Designing a Minibinder Against a DUF3168 Protein

The target was a DUF3168 domain-containing protein from Micromonosporaceae.

Target sequence: MAQTTARNPVNAVQKAIVTTLRADGALSGMLPGGVHDEPPERITGDYLRLGDHLSTPDNTMTTFGRQITTTLHVWTKSEGNKRGQDIANRVIELLDHKPAALDVDGHKIVIIRCEFDQALRDPNPLWRHHVIRFRINTEQED

Starting binder sequence: SLRYLDDDEFLREFNRYLYNKLEEGRGVPEEVREAFEGVRDRDELIRRFREIVDTPAFQEFLRRFEEYRRR

Computed backbone of the complex, before any changes:
Amino acid sequence: MAQTTARNPVNAVQKAIVTTLRADGALSGMLPGGVHDEPPERITGDYLRLGDHLSTPDNTMTTFGRQITTTLHVWTKSEGNKRGQDIANRVIELLDHKPAALDVDGHKIVIIRCEFDQALRDPNPLWRHHVIRFRINTEQED
Amino acid sequence: SLRYLDDDEFLREFNRYLYNKLEEGRGVPEEVREAFEGVRDRDELIRRFREIVDTPAFQEFLRRFEEYRRR
Repeated sequence: MAQTTARNPVNAVQKAIVTTLRADGALSGMLPGGVHDEPPERITGDYLRLGDHLSTPDNTMTTFGRQITTTLHVWTKSEGNKRGQDIANRVIELLDHKPAALDVDGHKIVIIRCEFDQALRDPNPLWRHHVIRFRINTEQED
Repeated sequence: SLRYLDDDEFLREFNRYLYNKLEEGRGVPEEVREAFEGVRDRDELIRRFREIVDTPAFQEFLRRFEEYRRR
């Protein structure tokens, strides 16, 4: 009775990530440019955007589910990597091993974990770039 | 002798492995396929596992699953 068709919740998961990150006052204070799925053409302050994602089926005899990999990108106008790392650390504090941080209707978040975070070199000297990659396993409830 | 069934990770991995093998359409003995047909939840999965555990077909399937887990 619970499951009739397997669904891919990746869009809802990404929306839940944005919602959770926007709700945190400390992180919002670090991101005057905001948290975006698709950022506007011009952003003048430090910001975070969603990046690429991959969702593959992860089913069992009794459940439908997904293994989702998603990236988050932190862009800062700062000297050195400290500010971007501080922002990345806060994102990790909010999400890593905290499945209850994401509310996705009809799906249980079984685990969310950070696979890596990394400062990247960018040829544009104005912006610094950090990437954070999360693995998210979901189990469909209905 | 059935301490596997107290291990939630073992059960989750077995549940996933069995599903994937049935989807592949090969590598699952008929007796095993029939034993787990229509299983709906964890308690039912455990009961059916206990019912078939001593059969040679399932023991070979389980051996292959254990080998898979070690990789």

Every structure described here, and every gain or loss in binding, was computed rather than measured.

The first step combined N15S and R40M, and the variant was predicted to bind better than the starting design. In the binder's first helix, N15 had hydrogen-bonded to target T60, T62 and the backbone of M61. The shorter serine kept the M61 link and added a backbone-to-backbone bond there, but lost the bonds to the threonines. In a binder loop, R40 had only grazed target T62, whereas M40 formed a backbone hydrogen bond with target M1. Neither mutation could be credited alone, and both entered the parent sequence, the best design so far.

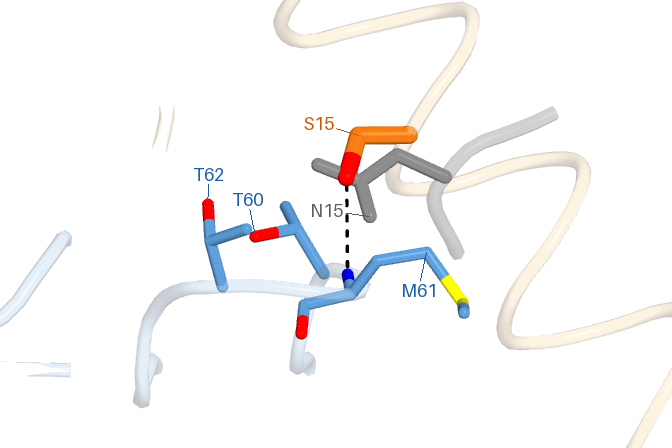
N15S beside target T60, M61 and T62, with the old side chain in gray, the new one in orange and target residues in blue. Each close-up shows one of several predicted models, with close polar atoms joined by dashes; the text follows the consensus of the predictions, so the two can differ.

The second step, Y19E with D41P, gave a variant predicted to bind far worse, and it was discarded. Binder Y19 had hydrogen-bonded to target N59 and rested against N59, T60 and M61, while D41 lay at the fringe near target T62. The variant could not be placed reliably on the target. Losing the aromatic ring, stiffening the binder loop with proline, or both could have been responsible.

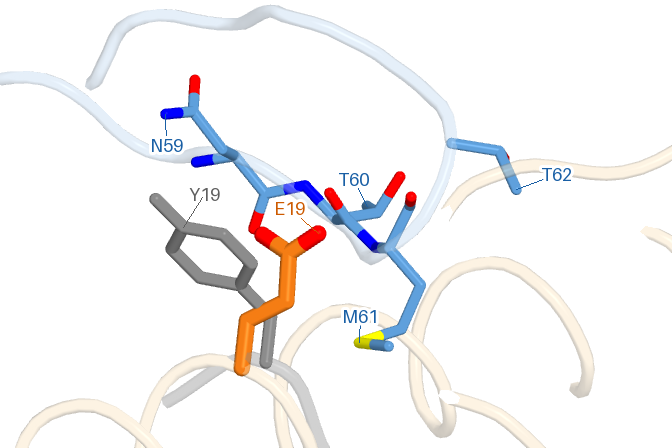
Y19E near target N59, T60, M61 and T62, with the variant overlaid on the earlier pose.

With D41M alone, the binder was less likely to bind, by the model. The methionine reached target M1 and binder L45 met target M61, but binder V39 lost its packing against M61 and T62. Binder R12 also left target V110 and lay near the like charge of target K108. The new contacts apparently did not repay these losses, so D41 was retained.

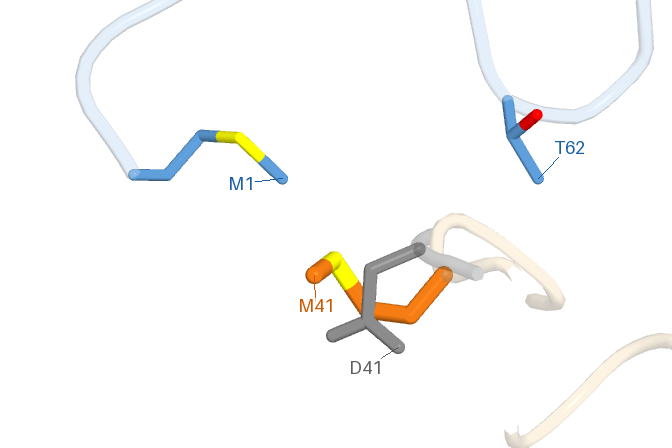
D41M with target M1 and T62.

Next came L18W and Y19W, a pair predicted to bind far worse than the parent sequence. Both original residues, in the binder's first helix, had packed against target M61. With the tryptophans, no dependable arrangement of the complex emerged. Such bulky neighbors may have crowded the space around the methionine, and neither was kept.

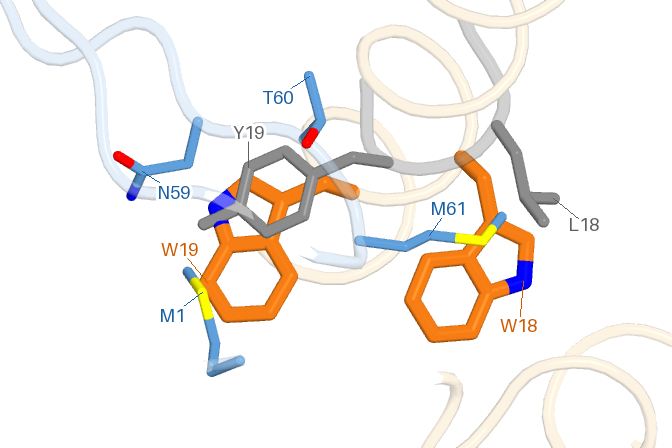
L18W and Y19W with target M1, N59, T60 and M61.

S15Y and L22R together also made binding far less likely, by the model, and were set aside. Binder S15 had sat against the backbone of target M61, and binder L22 had supplied a nonpolar contact to the same residue. The variant's position on the target was uncertain. A large ring in close quarters and a charge beside the methionine were both plausible causes.

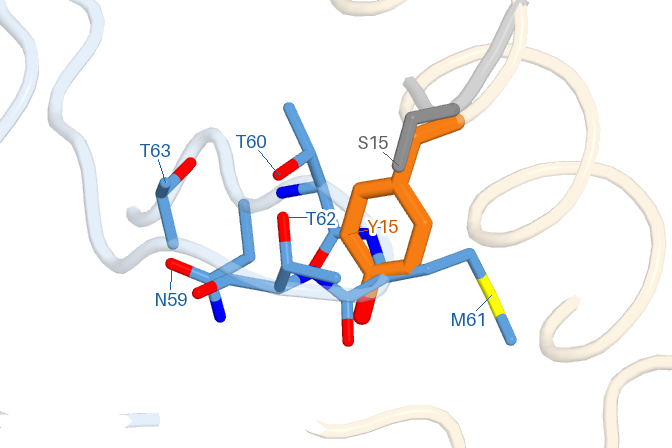
S15Y near target residues N59 through T63, with the variant superimposed on the earlier pose.

The sixth step paired L18F with L45S, and the result was predicted to bind far worse. Binder L18 had packed against target M61, while L45, in the third helix, only brushed target T62. No reliable complex was obtained. Phenylalanine might have fitted poorly, or serine might have weakened the binder's own hydrophobic packing. Both leucines stayed.

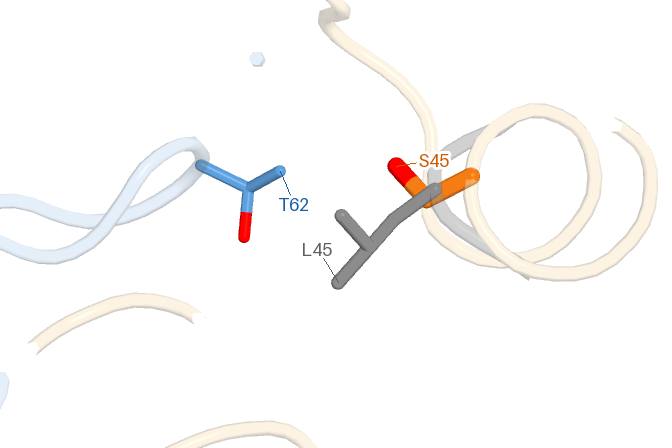
L45S near target T62, with the variant laid over the earlier pose.

The combination of L18E and F36L was likewise predicted to bind far worse and was dropped. It put a carboxylate in place of the leucine touching target M61, and shrank a residue in the binder's second helix that lightly met that methionine. Again the placement was unresolved. Each replacement of L18 had come with another mutation, so a preference for leucine was suggested but not isolated.

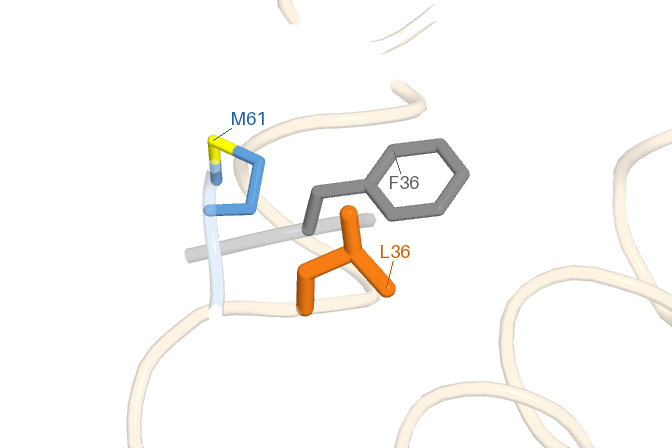
F36L near target M61, with the variant overlaid on the earlier pose.

The eighth step introduced R12Y and N20R into the first helix, and this variant was predicted to bind far better. Binder R12 had packed only against target V110. Tyrosine spread across target T60, V110, I111, N137 and E139 and hydrogen-bonded to N137, its broad ring and hydroxyl seemingly suited to this partly nonpolar, partly polar surface. Binder N20 had lacked a steady partner, whereas R20 formed a salt bridge with target D58.

Nearby, binder D8 paired with target K108, and binder E9 paired with target R113 while packing against I111, although binder Y19 lost its hydrogen bond to N59. The gain could not be divided between the mutations, and both joined the parent sequence.

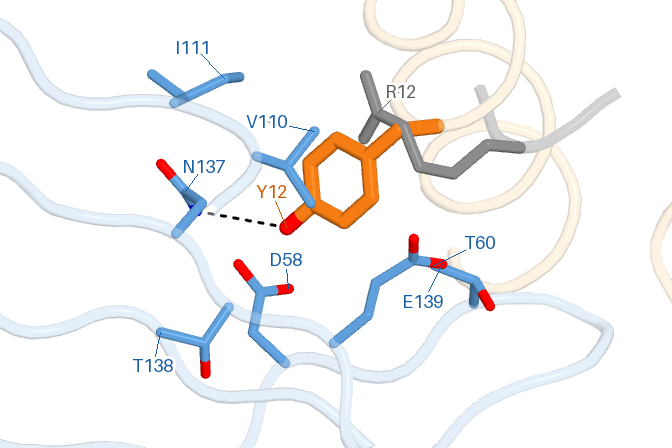
R12Y among target D58, T60, V110, I111, N137, T138 and E139.

R16L was predicted to bind worse than this new parent sequence. Binder R16 had made a salt bridge with target D58 and a hydrogen bond with Q67. Leucine packed against D58 and T60 but could replace neither polar interaction. The exchange suggested that complementing the aspartate's charge was worth more than nonpolar contact, and arginine remained.

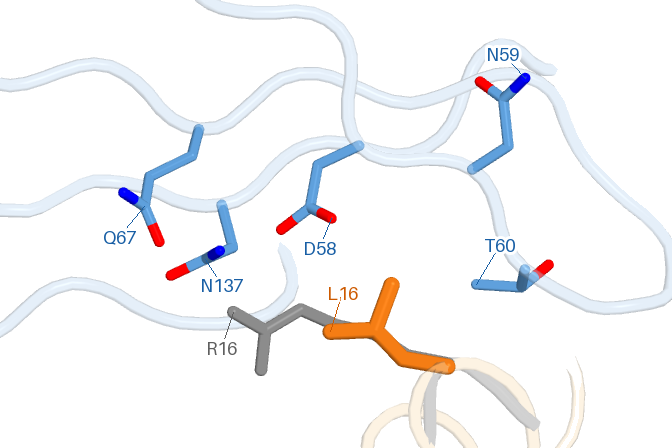
R16L with target D58, N59, T60, Q67 and N137.

Y19M left the binder far less likely to bind, by the model. Methionine still touched target T60 and M61 but no longer reached N59, and binder S15 lost its backbone-to-backbone bond with M61. A flexible chain seemed a poor substitute for a flat ring across this target loop, so the mutation was rejected.

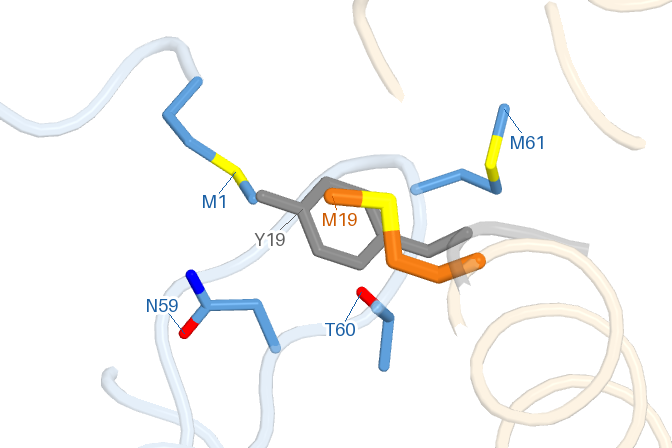
Y19M with target M1, N59, T60 and M61.

The eleventh step, S15V, produced a design predicted to bind far worse. Binder S15 had packed against target T60 and hydrogen-bonded to the backbone of M61, whereas the valine variant had no trustworthy placement. Valine is branched near the backbone and its side chain cannot hydrogen-bond, either of which might have mattered here. It was not adopted.

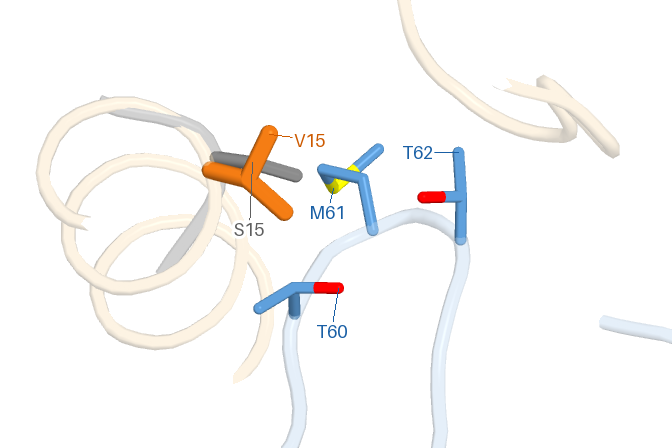
S15V near target T60, M61 and T62, with the variant superimposed on the earlier pose.

S15N, which restored the starting residue, was predicted to bind better and was carried into the parent sequence. Asparagine gave up the backbone-to-backbone bond but still bonded to the backbone of target M61, and it regained hydrogen bonds to T60 and T62. Its amide, both donor and acceptor, appeared to match the loop better than serine's short hydroxyl. This hinted that R40M had supplied the first step's gain, although the binder had changed in between.

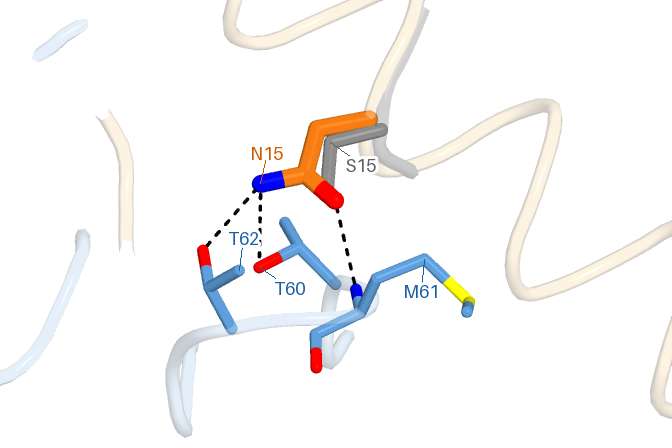
S15N with target T60, M61 and T62.

With Y12I and V39T, the next variant was predicted to bind far worse and was abandoned. Binder Y12 had covered the patch around target V110 and I111, and V39, in a binder loop, had packed against target M61 and T62. The variant could not be docked with any certainty. Reduced coverage by isoleucine and added polarity from threonine were both possible explanations.

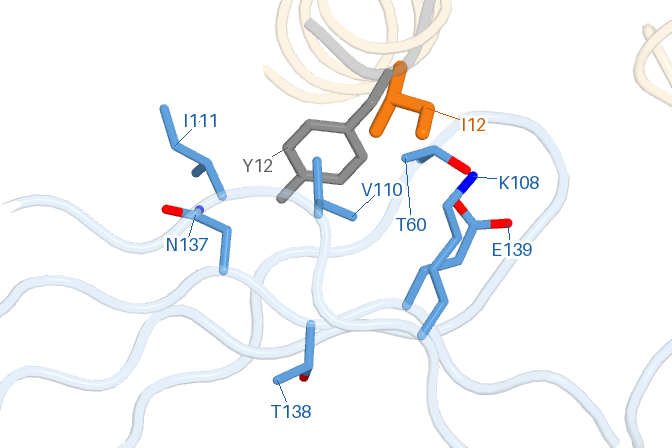
Y12I with target T60, K108, V110, I111, N137, T138 and E139.

The fourteenth step made Y19E by itself, and the binder was predicted to bind worse, so tyrosine stayed. Like methionine, glutamate kept contact with target T60 and M61 but lost N59, again pointing to the value of the ring's reach. The contacts did not explain why glutamate cost less than methionine had, though the parent sequences differed at position 15.

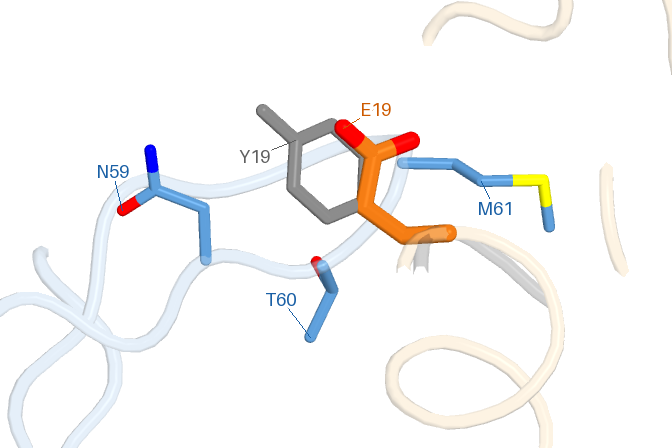
Y19E with target N59, T60 and M61.

Replacing both tyrosines, through Y12H and Y19H, made binding far less likely, by the model. Binder H12 hydrogen-bonded to target D58 and E139 and still packed against V110 and E139, but lost T60, I111 and N137. Binder H19 kept the same partners as the tyrosine. The contacts pointed to reduced coverage at position 12, though the smaller ring at 19 might also have contributed. Neither histidine was kept.

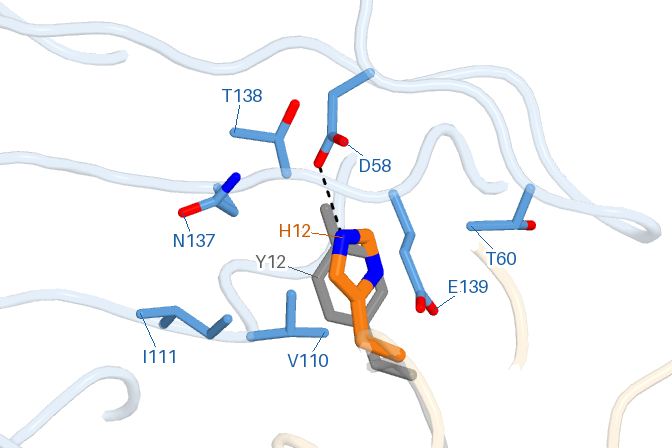
Y12H with target D58, T60, V110, I111, N137, T138 and E139.

E9D preserved the charge yet was predicted to bind worse. Binder E9 had packed against target I111 and formed a salt bridge with R113, while aspartate, shorter by a methylene group, held no steady contact. Binder D8 also lost target K108 and binder E13 lost I111, although binder R16 gained a hydrogen bond to Q67. Reach evidently mattered as well as charge, and glutamate was retained.

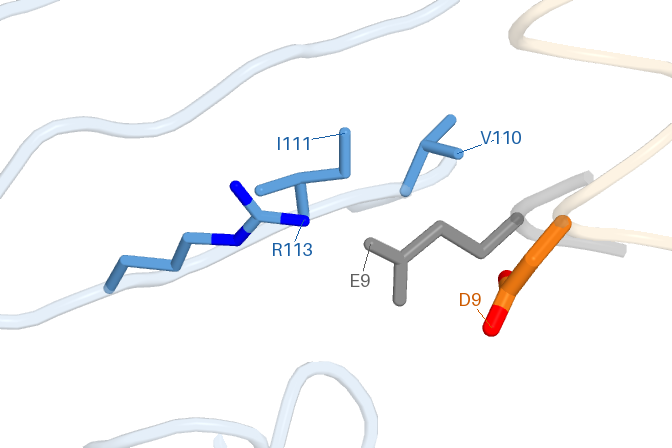
E9D with target V110, I111 and R113.

The seventeenth step, N15P, gave a design predicted to bind far worse, and it was discarded. Proline removed the amide that had bonded to target T60, T62 and the M61 backbone, and no reliable complex resulted. Lacking a backbone NH, proline may also have distorted the binder helix that carried most of the interface.

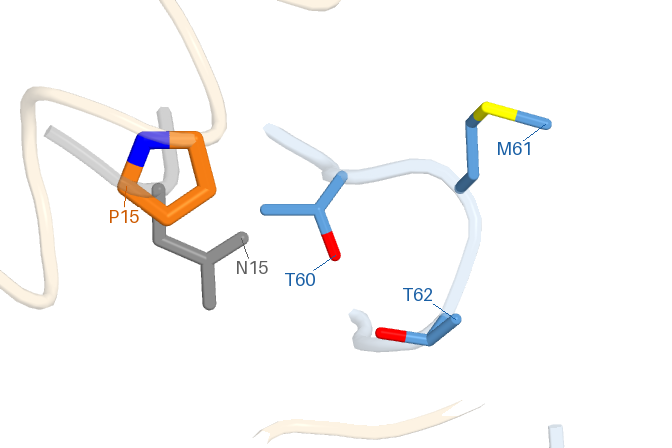
N15P near target T60, M61 and T62, with the variant laid over the earlier pose.

The best design overall was the one from the twelfth step. It differed from the start by R12Y, N20R and R40M, had a confidently modelled interface, and was predicted to bind far better than the starting design.

Final binder sequence: SLRYLDDDEFLYEFNRYLYRKLEEGRGVPEEVREAFEGVMDRDELIRRFREIVDTPAFQEFLRRFEEYRRR

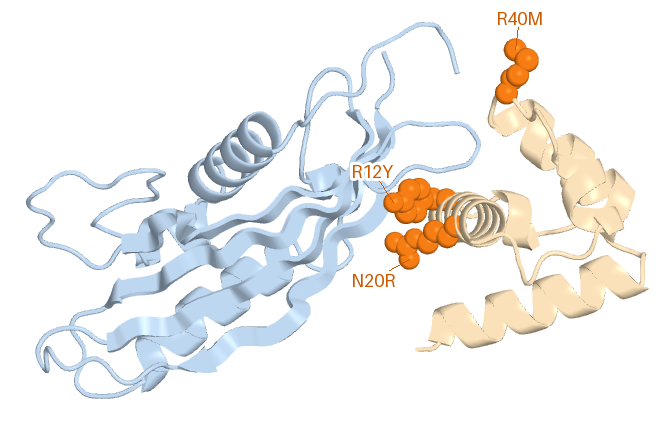
The final complex, with the target in pale blue, the binder in pale orange and side chains that differ from the start as orange spheres.

For this target, the predictions favored a helix lying along the loop from D58 to T62 and extending onto the neighboring strands. At binder position 15 they favored asparagine, whose amide bonded to that loop, and at position 19 a tyrosine spanning target N59 to M61. Binder L18, L22 and V39 gave target M61 nonpolar surroundings, while Y12 covered the patch around target V110, I111 and N137. Complementary charges completed the interface, with binder R16 and R20 facing target D58, binder D8 facing K108, and the long acidic side chain of binder E9 reaching R113.

The predictions disfavored valine or proline at binder position 15, methionine or glutamate at 19, leucine at 16, aspartate at 9 and methionine at 41. On the weaker evidence of paired mutations, they also argued against a smaller residue at position 12 and against added bulk or charge around target M61.